# Shaping a minibinder for NF-kappa-B inhibitor-like protein 1

The target is NF-kappa-B inhibitor-like protein 1 from Lates, possibly a single domain of it.

Target sequence: AIKKRKTSLMVSNKQKRVWKYVEEGSLLKLKSYLRKHRDLDVNFSQGKRQRSPLHLACCLGDDAVLRLLLKHGTDVLQRDHKGDTALHTAANRALKHGKTGEEDREISWC

Starting binder sequence: MSEAERIIEEVERLVKERFSKGKINPYARHIVIVFEEIVKRYGVPEGKEFYEWLKRKADEDEASQ

This is the structural model for those sequences.
């Protein structure tokens, strides 16, 4: 008989690895890792802001990582704790950087 | 109205309101990237004019360096 596993609310070690690679902008490591783990669910939410890896990529403005996550089949309609999707996050980043001379690259803001 | 349509309308309003104040970040490419994927998956044709405008701005920014 096949044992049923309880659904976990915790972010797995593999999911934490994906998060780390997105945080770092480690495109080649992320690409290799997602190829290795094609069935990995990357639509998890993490942290106080309950953001997914897709939200993080948009907040950091990392277009290459963003494209890679989209290719993996992320949920583009997923909302964070404020009800923002990745599209909202992308728009907010663009408008934030419209102010002359300011860059906000700290992970804590994302 | 579908959820995808609502999201696009919300974002269009945000961007248009703040663009009228003369401030669109030259890094609009990530908006275009996500927008394209939403349209691809959910078929939201009513955002076509906004998408084409965003794409033009992103292309102009990349050309200007």
């Amino acid at each position: 008989a096949i044992k049923k596993r309880k659904t976990s609310l915790m972010v797995s070690n593999k999911q934490k690895r994906v998060w780390k690679y997105v945080e770092e902008g480690s495109l080649l490591k992320l690409k290799s890792y997602l190829r290795k783990h094609r069935d990995l669910d990357v639509n998890f939410s993490q942290g106080k802001r309950q953001r997914s890896p897709l939200h993080l990529a948009c907040c950091l403005g990392d277009d290459a990582v963003l494209r890679l996550l989209l290719k993996h089949g992320t949920d583009v309609l997923q909302r964070d704790h404020k009800g923002d999707t990745a599209l909202h996050t992308a728009a907010n980043r663009a408008l934030k950087h419209g102010k002359t001379g300011e860059e906000d690259r700290e992970i804590s803001w994302c | 109205m579908s959820e995808a349509e609502r999201i696009i309308e919300e974002v269009e309003r945000l961007v248009k309101e703040r663009f009228s104040k003369g401030k669109i970040n030259p890094y609009a490419r990530h908006i275009v990237i996500v927008f394209e994927e939403i349209v691809k998956r959910y078929g939201v044709p009513e955002g076509k004019e906004f998408y084409e405008w965003l794409k033009r701005k992103a292309d102009e920014d990349e050309a200007s360096q």

Every structure and effect described here comes from computation, not experiment.

## Leucine 14 to valine, tyrosine 42 to methionine

Does changing the binder's leucine 14 to valine and tyrosine 42 to methionine damage binding? It does; predicted binding suffers badly. Met42 still rests against target Leu77, but the shorter Val14 no longer grazes target Asn92, and binder Asn25 loses its hydrogen bond to the backbone of target Ala94. Either replacement could be responsible. The starting sequence remains the working design.

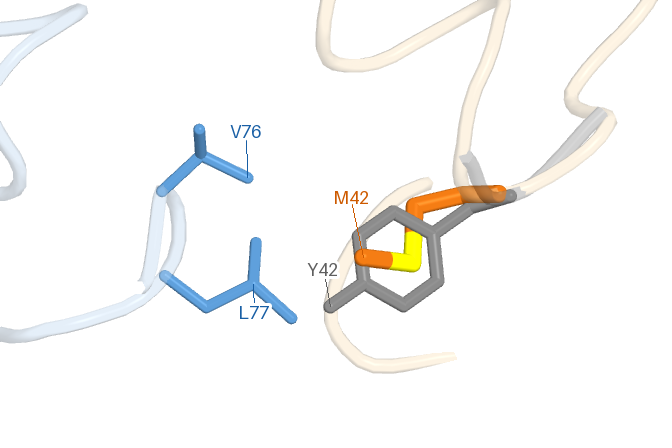
Tyrosine 42 to methionine beside target Val76 and Leu77, with the old side chain gray, the new one orange and target residues blue. Throughout, dashed lines are the polar contacts of just the one model drawn; the text follows the consensus of the predictions, so the two can differ.

## Leucine 14 to isoleucine, isoleucine 33 to proline

Is a candidate with leucine 14 to isoleucine and isoleucine 33 to proline a better binder? No, it is predicted to be poorer, and we leave it. Ile14 makes only light contact, as leucine does. Pro33 keeps target Leu66 and Arg67 but gives up Asp63. Proline also lacks the backbone hydrogen that a helix needs, so it may disturb the binder's second helix.

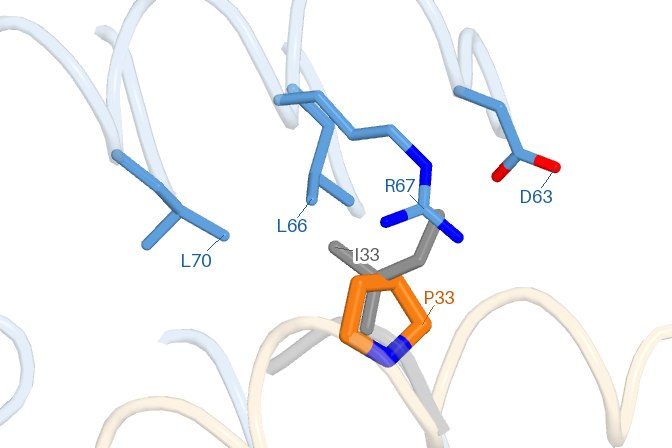
Isoleucine 33 to proline, with target Asp63, Leu66, Arg67 and Leu70.

## Lysine 23 to proline, glutamate 37 to arginine

Do lysine 23 to proline and glutamate 37 to arginine bring stronger binding? No, modelled binding weakens sharply, and neither is kept. Arg37 gains a hydrogen bond to the backbone of target Leu70, while binder Arg41 loses that same bond and its contact with target Val76. The arginines may be competing. Pro23 gives up lysine's faint target contacts and may constrain its loop.

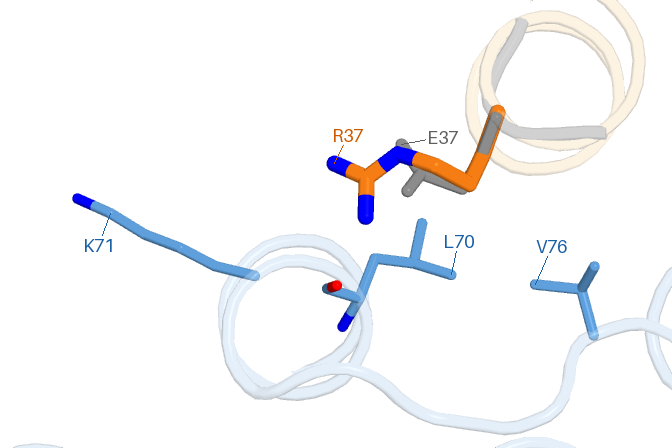
Glutamate 37 to arginine, with target Leu70, Lys71 and Val76.

## Isoleucine 7 to leucine, arginine 18 to glycine

Will a candidate with isoleucine 7 to leucine and arginine 18 to glycine bind worse? Yes, the prediction is worse, so the working design stands. Both sites are in the first helix. Leu7 holds target Thr85 and Leu87 but lets go of Leu77 and His88. Glycine has no side chain to cover target Leu95, and it tends to loosen helices.

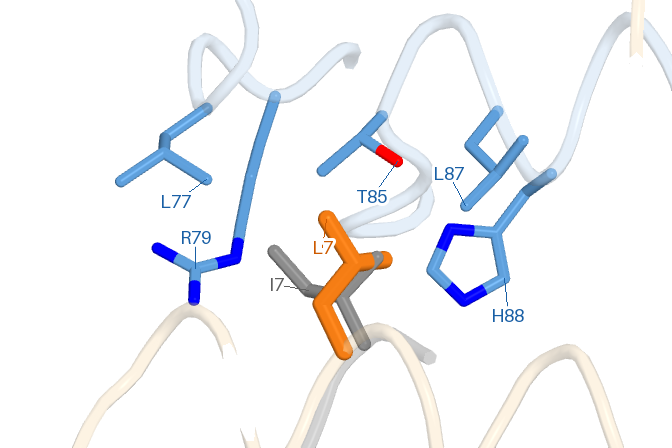
Isoleucine 7 to leucine, with target Leu77, Arg79, Thr85, Leu87 and His88.

## Isoleucine 7 to leucine, aspartate 59 to glutamate

Does isoleucine 7 to leucine damage binding when paired with aspartate 59 to glutamate? It does; computed binding suffers, and we discard the pair. This time Leu7 keeps all of isoleucine's partners, and position 59, in the third helix, stays clear of the target. The contacts do not explain the loss, though two setbacks with Leu7 hint that isoleucine's shape fits better.

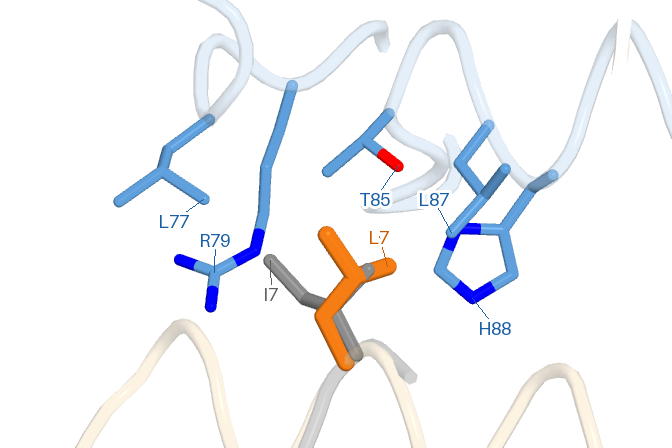
Isoleucine 7 to leucine, among target Leu77, Thr85, Leu87 and His88.

## Leucine 14 to threonine, arginine 29 to histidine, arginine 41 to glutamine

Do leucine 14 to threonine, arginine 29 to histidine and arginine 41 to glutamine make a better binder? No, a far poorer one is predicted, and all are dropped. Gln41 still meets target Val76 but lacks arginine's hydrogen bonds to the backbone of target Leu70 and Thr74, plausibly because it is shorter. His29 only brushes target Asp63, and Thr14 slips away from target Asn92.

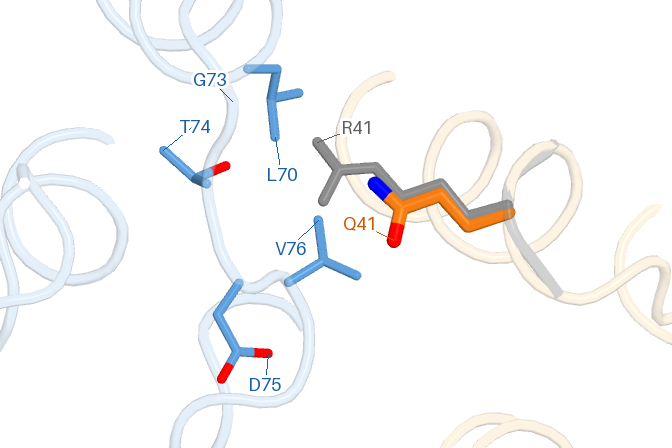
Arginine 41 to glutamine, with target Leu70, Thr74 and Val76.

## Proline 26 to lysine, isoleucine 31 to valine

Do proline 26 to lysine and isoleucine 31 to valine strengthen binding? Yes, stronger binding is predicted, and this becomes the working design. Lys26 just reaches target Asp104, while Val31 keeps target Ala90 and Ala91 but releases Ala94. Nearby, binder Tyr27 gains a hydrogen bond to target Arg93, and binder Asn25 gains one to the backbone of target Lys96. Together, the replacements may let the start of the second helix settle closer.

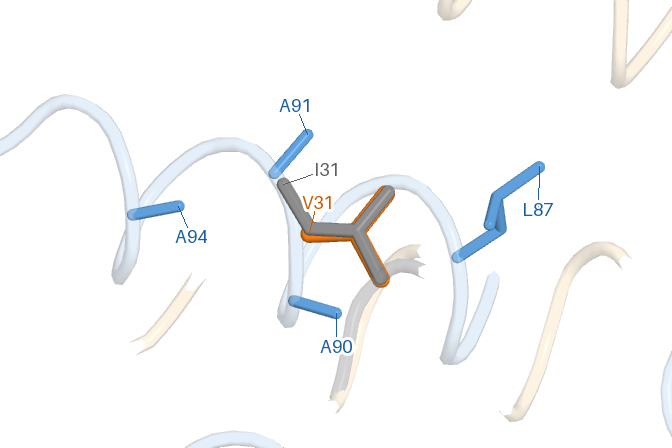
Isoleucine 31 to valine, with target Leu87, Ala90, Ala91 and Ala94.

## Glutamate 3 to phenylalanine, valine 15 to tyrosine, tyrosine 42 to tryptophan

Will glutamate 3 to phenylalanine, valine 15 to tyrosine and tyrosine 42 to tryptophan leave binding worse? Yes, much worse in the model, so we keep none. Phe3 lies against target Arg79 but cannot form glutamate's salt bridge with it. Tyr15 leans on target Ala91 and Trp42 adds target Val76, yet binder Ile7 loses target Leu77 and binder Asn25 loses hydrogen bonds. The extra bulk may displace existing contacts.

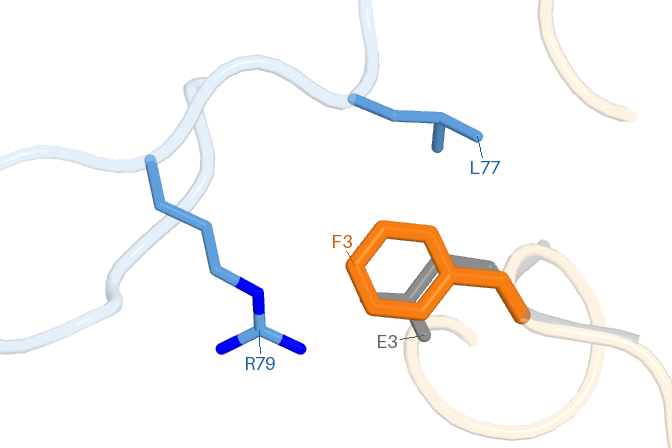
Glutamate 3 to phenylalanine, with target Leu77 and Arg79.

## Isoleucine 24 to leucine, isoleucine 38 to lysine

Do isoleucine 24 to leucine and isoleucine 38 to lysine harm binding? They do; predicted binding falls steeply, and the pair is rejected. On paper both gain: Leu24 adds target Leu95, and Lys38 adds a hydrogen bond to the backbone of target Val76. But position 38 sits against the hydrophobic target residues Val76 and Leu87, where taking a charge out of water probably costs more than that bond repays.

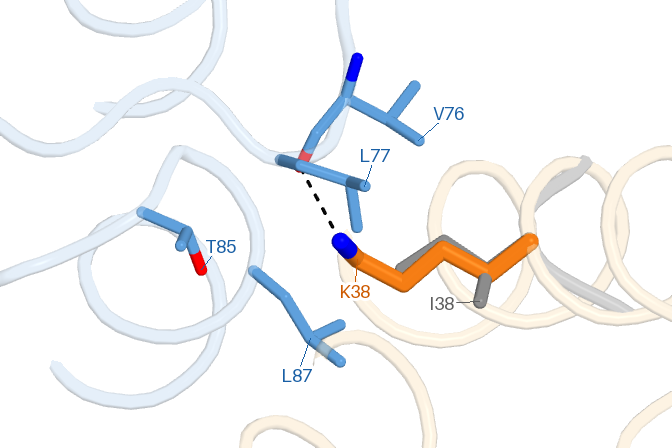
Isoleucine 38 to lysine, with target Val76, Leu77, Thr85 and Leu87.

## Asparagine 25 to tyrosine, tyrosine 27 to tryptophan, isoleucine 33 to phenylalanine

Is the binder better with asparagine 25 to tyrosine, tyrosine 27 to tryptophan and isoleucine 33 to phenylalanine? No, it is predicted to be on par, so the working design stays. Tyr25 trades asparagine's hydrogen bonds for contact with target Leu95, Trp27 only skims target Ala94, and Phe33 keeps isoleucine's partners. Binder His30 gains a hydrogen bond to target Asp63. Gains may offset losses here.

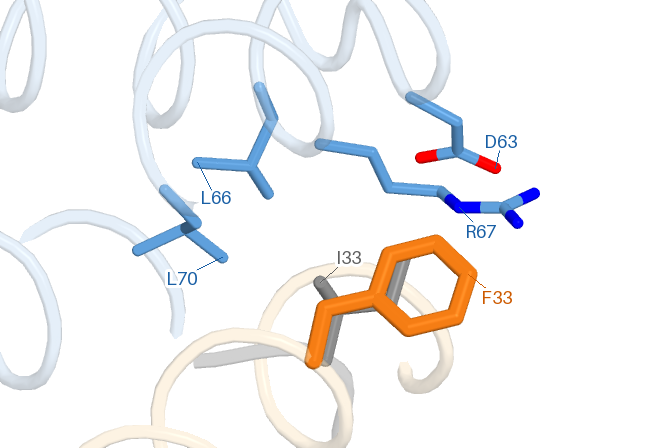
Isoleucine 33 to phenylalanine, with target Asp63, Leu66, Arg67 and Leu70.

## Arginine 18 to alanine, arginine 29 to leucine

Do arginine 18 to alanine and arginine 29 to leucine tighten binding? No, computed binding weakens greatly, and we set them aside. Ala18 still touches target Leu95 but cannot hydrogen bond to target Asn92. Leu29 puts a hydrophobic group against the charged target Asp63, a likely mismatch. Binder Ile7 and Asn25 also lose contacts, so the cause is hard to place.

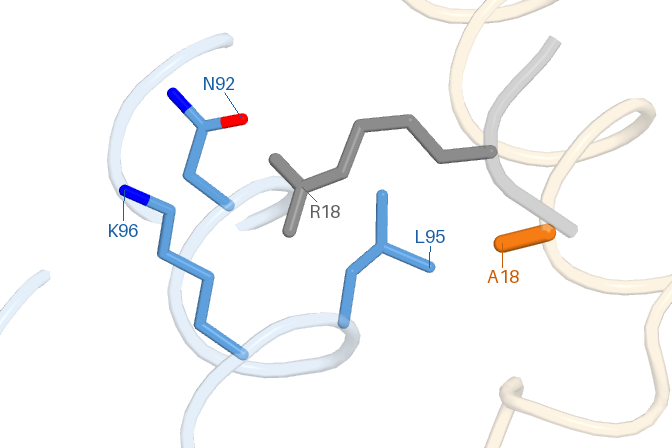
Arginine 18 to alanine, with target Asn92, Leu95 and Lys96.

## Arginine 18 to glutamate, tyrosine 27 to asparagine

Will arginine 18 to glutamate with tyrosine 27 to asparagine bind worse? No, about equally by prediction, and the working design is unchanged. Glu18 keeps target Leu95 without the bond to Asn92, and Asn27 loses the bond to target Arg93, so neither bond seems essential. Binder His30 gains one to the backbone of target Ala90. Since candidates with glycine or alanine at 18 fare worse, length may matter more there than charge.

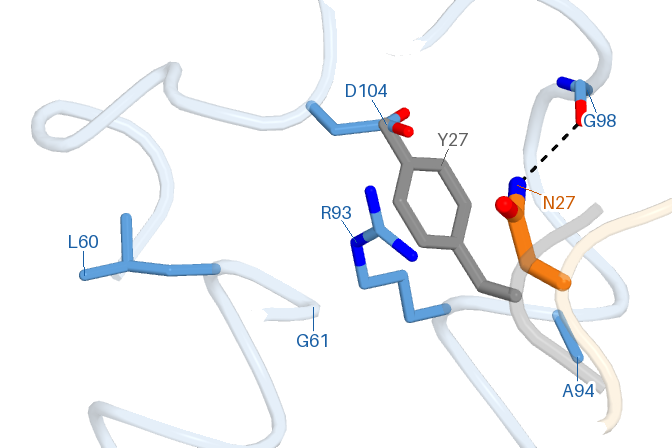
Tyrosine 27 to asparagine, with target Gly61, Arg93, Ala94 and Asp104.

## Lysine 23 to aspartate, histidine 30 to threonine, isoleucine 38 to leucine

Do lysine 23 to aspartate, histidine 30 to threonine and isoleucine 38 to leucine damage binding? They don't; predicted binding improves, and all three enter the working design. Thr30 exchanges target Gly61 and Leu66 for Cys58 and Ala90, and hydrogen bonds to target Asp63, which suits a small side chain with a hydroxyl. Leu38 preserves the hydrophobic contact with target Val76 and Leu87. Asp23 gives up a hydrogen bond to target His97. Thr30 is an appealing explanation, but it is never tested alone.

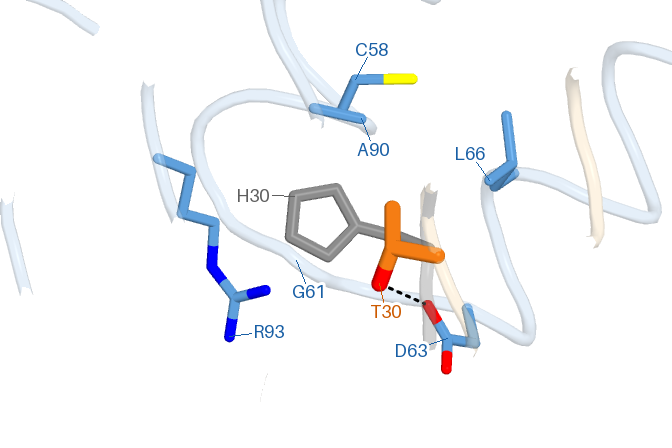
Histidine 30 to threonine, with target Cys58, Asp63, Leu66 and Ala90.

## Phenylalanine 19 to lysine, glutamate 37 to arginine

Do phenylalanine 19 to lysine and glutamate 37 to arginine give a better binder? No, the model puts it level, and we adopt neither. Lys19 loses target Leu95. Arg37 takes over target Val76 and the backbone bond to target Leu70, while binder Arg41 loses both, along with its bond to target Thr74. Again the arginines seem to substitute for each other. This even result suggests Arg37 alone does not explain the earlier large loss with Pro23.

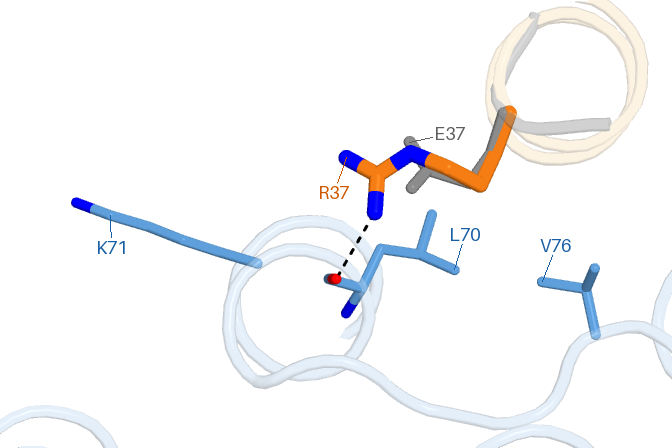
Glutamate 37 to arginine, beside target Leu70, Lys71 and Val76.

## Glutamate 3 to tryptophan, alanine 4 to tyrosine, isoleucine 7 to tryptophan

Do glutamate 3 to tryptophan, alanine 4 to tyrosine and isoleucine 7 to tryptophan produce stronger binding? No, predicted binding weakens, and they are abandoned. The binder shifts position, and none of the new rings holds steady contact with the target. Position 3 loses its salt bridge to target Arg79, position 7 leaves target Leu77, Thr85 and Leu87, and binder Glu10 loses target Arg79 and His88. This patch probably cannot accommodate so much bulk.

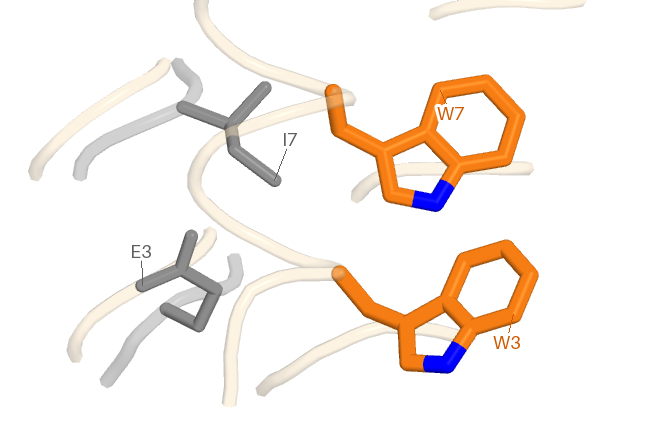
Isoleucine 7 to tryptophan and glutamate 3 to tryptophan, with the old binder laid onto the new pose and no target residue near enough to draw.

## Leucine 14 to threonine, tyrosine 27 to glutamate, arginine 41 to glutamine

Will leucine 14 to threonine, tyrosine 27 to glutamate and arginine 41 to glutamine make binding worse? Yes, worse binding is expected, so we pass them over. Glu27 forms a salt bridge with target Arg93, but Gln41 again lacks the backbone bonds and Thr14 withdraws from target His88 and Ala91. Binder Glu10 also loses its salt bridge to target Arg79. These losses apparently outweigh the new charge pair.

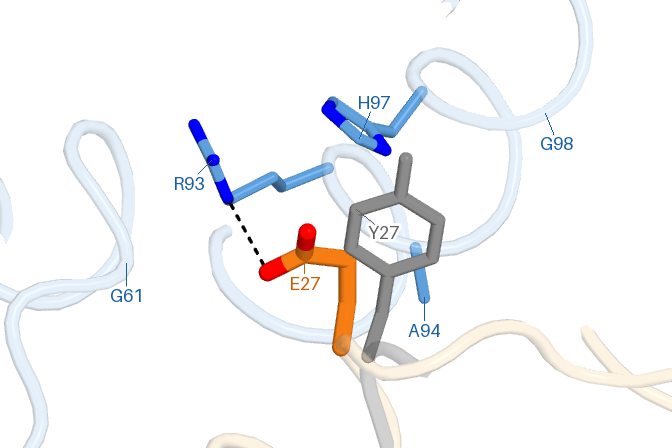
Tyrosine 27 to glutamate, with target Arg93, Ala94 and His97.

## Leucine 14 to lysine, aspartate 23 to glutamate

Do leucine 14 to lysine and aspartate 23 to glutamate hurt binding? They do; modelled binding suffers heavily, and neither is retained. Lys14 hydrogen bonds to target Asn92 and presses against target Leu95, while Glu23 merely grazes that leucine. Binder Glu3 loses target Leu77. Every candidate replacing Leu14 has lost ground, always alongside other changes, so leucine may support the fit more than its light contacts suggest.

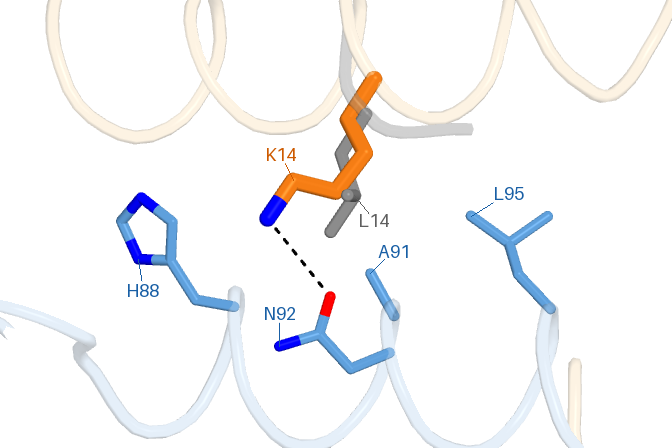
Leucine 14 to lysine, with target His88, Ala91, Asn92 and Leu95.

## Serine 2 to asparagine, aspartate 61 to tyrosine

Is the candidate with serine 2 to asparagine and aspartate 61 to tyrosine a better binder? Yes, it is predicted to be better, and it becomes the working design. Neither position has steady contact with the target, before or after. Binder Asn25 regains a backbone-to-backbone hydrogen bond with target Ala94, but the contacts do not show how these replacements would cause that.

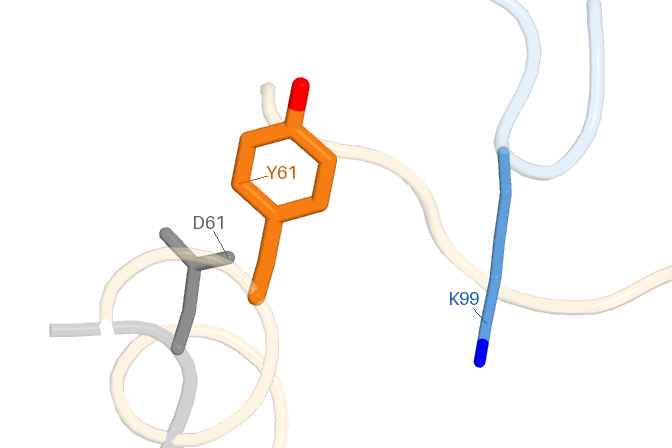
Aspartate 61 to tyrosine, with target Lys99.

## What does this target want from a binder?

The best design overall carries Asn2, Asp23, Lys26, Thr30, Val31, Leu38 and Tyr61. It is predicted to bind far better than the start, with a confidently modelled interface.

Final binder sequence: MNEAERIIEEVERLVKERFSKGDINKYARTVVIVFEELVKRYGVPEGKEFYEWLKRKADEYEASQ

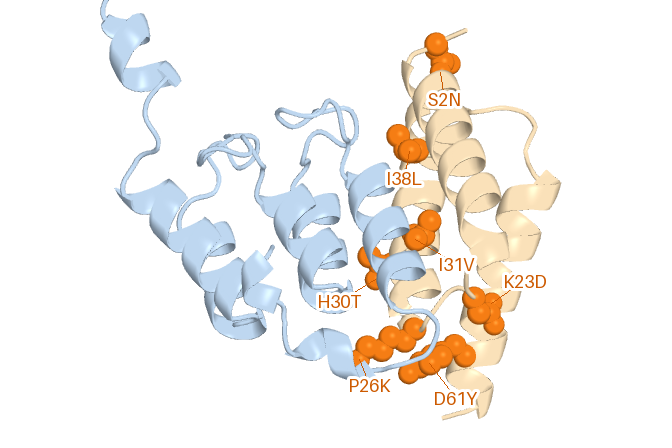
The final complex, with the target pale blue, the binder pale orange and side chains that differ from the start as orange spheres.

The predictions favor a core of medium-sized hydrophobic side chains. Binder Ile7, Val11, Val34 and Leu38 gather around target Leu87, while binder Tyr42 covers target Val76 and Leu77, and binder Ile33 lies along target Leu66 and Arg67. They also favor keeping the binder's Leu14 and a long side chain at 18, near target Leu95.

Around that core, the favored binder offers acidic Glu3 and Glu10 to target Arg79, and an arginine, as at 41, to the backbone near target Leu70. Small Thr30 and Val31 fit against target Ala90, with the threonine bonding to target Asp63. Binder Asn25 and Tyr27 engage target Arg93 and Ala94, though both tolerate some substitution.

Because the replacements come in groups, the cautions are inferences too. The predictions disfavor clustered aromatic rings at the start of the binder's first helix, a charge at 38, proline at 33 and glutamine at 41, and they show no benefit from a second arginine at 37. A new hydrogen bond or salt bridge is no guarantee of better predicted binding, so always check what it displaces.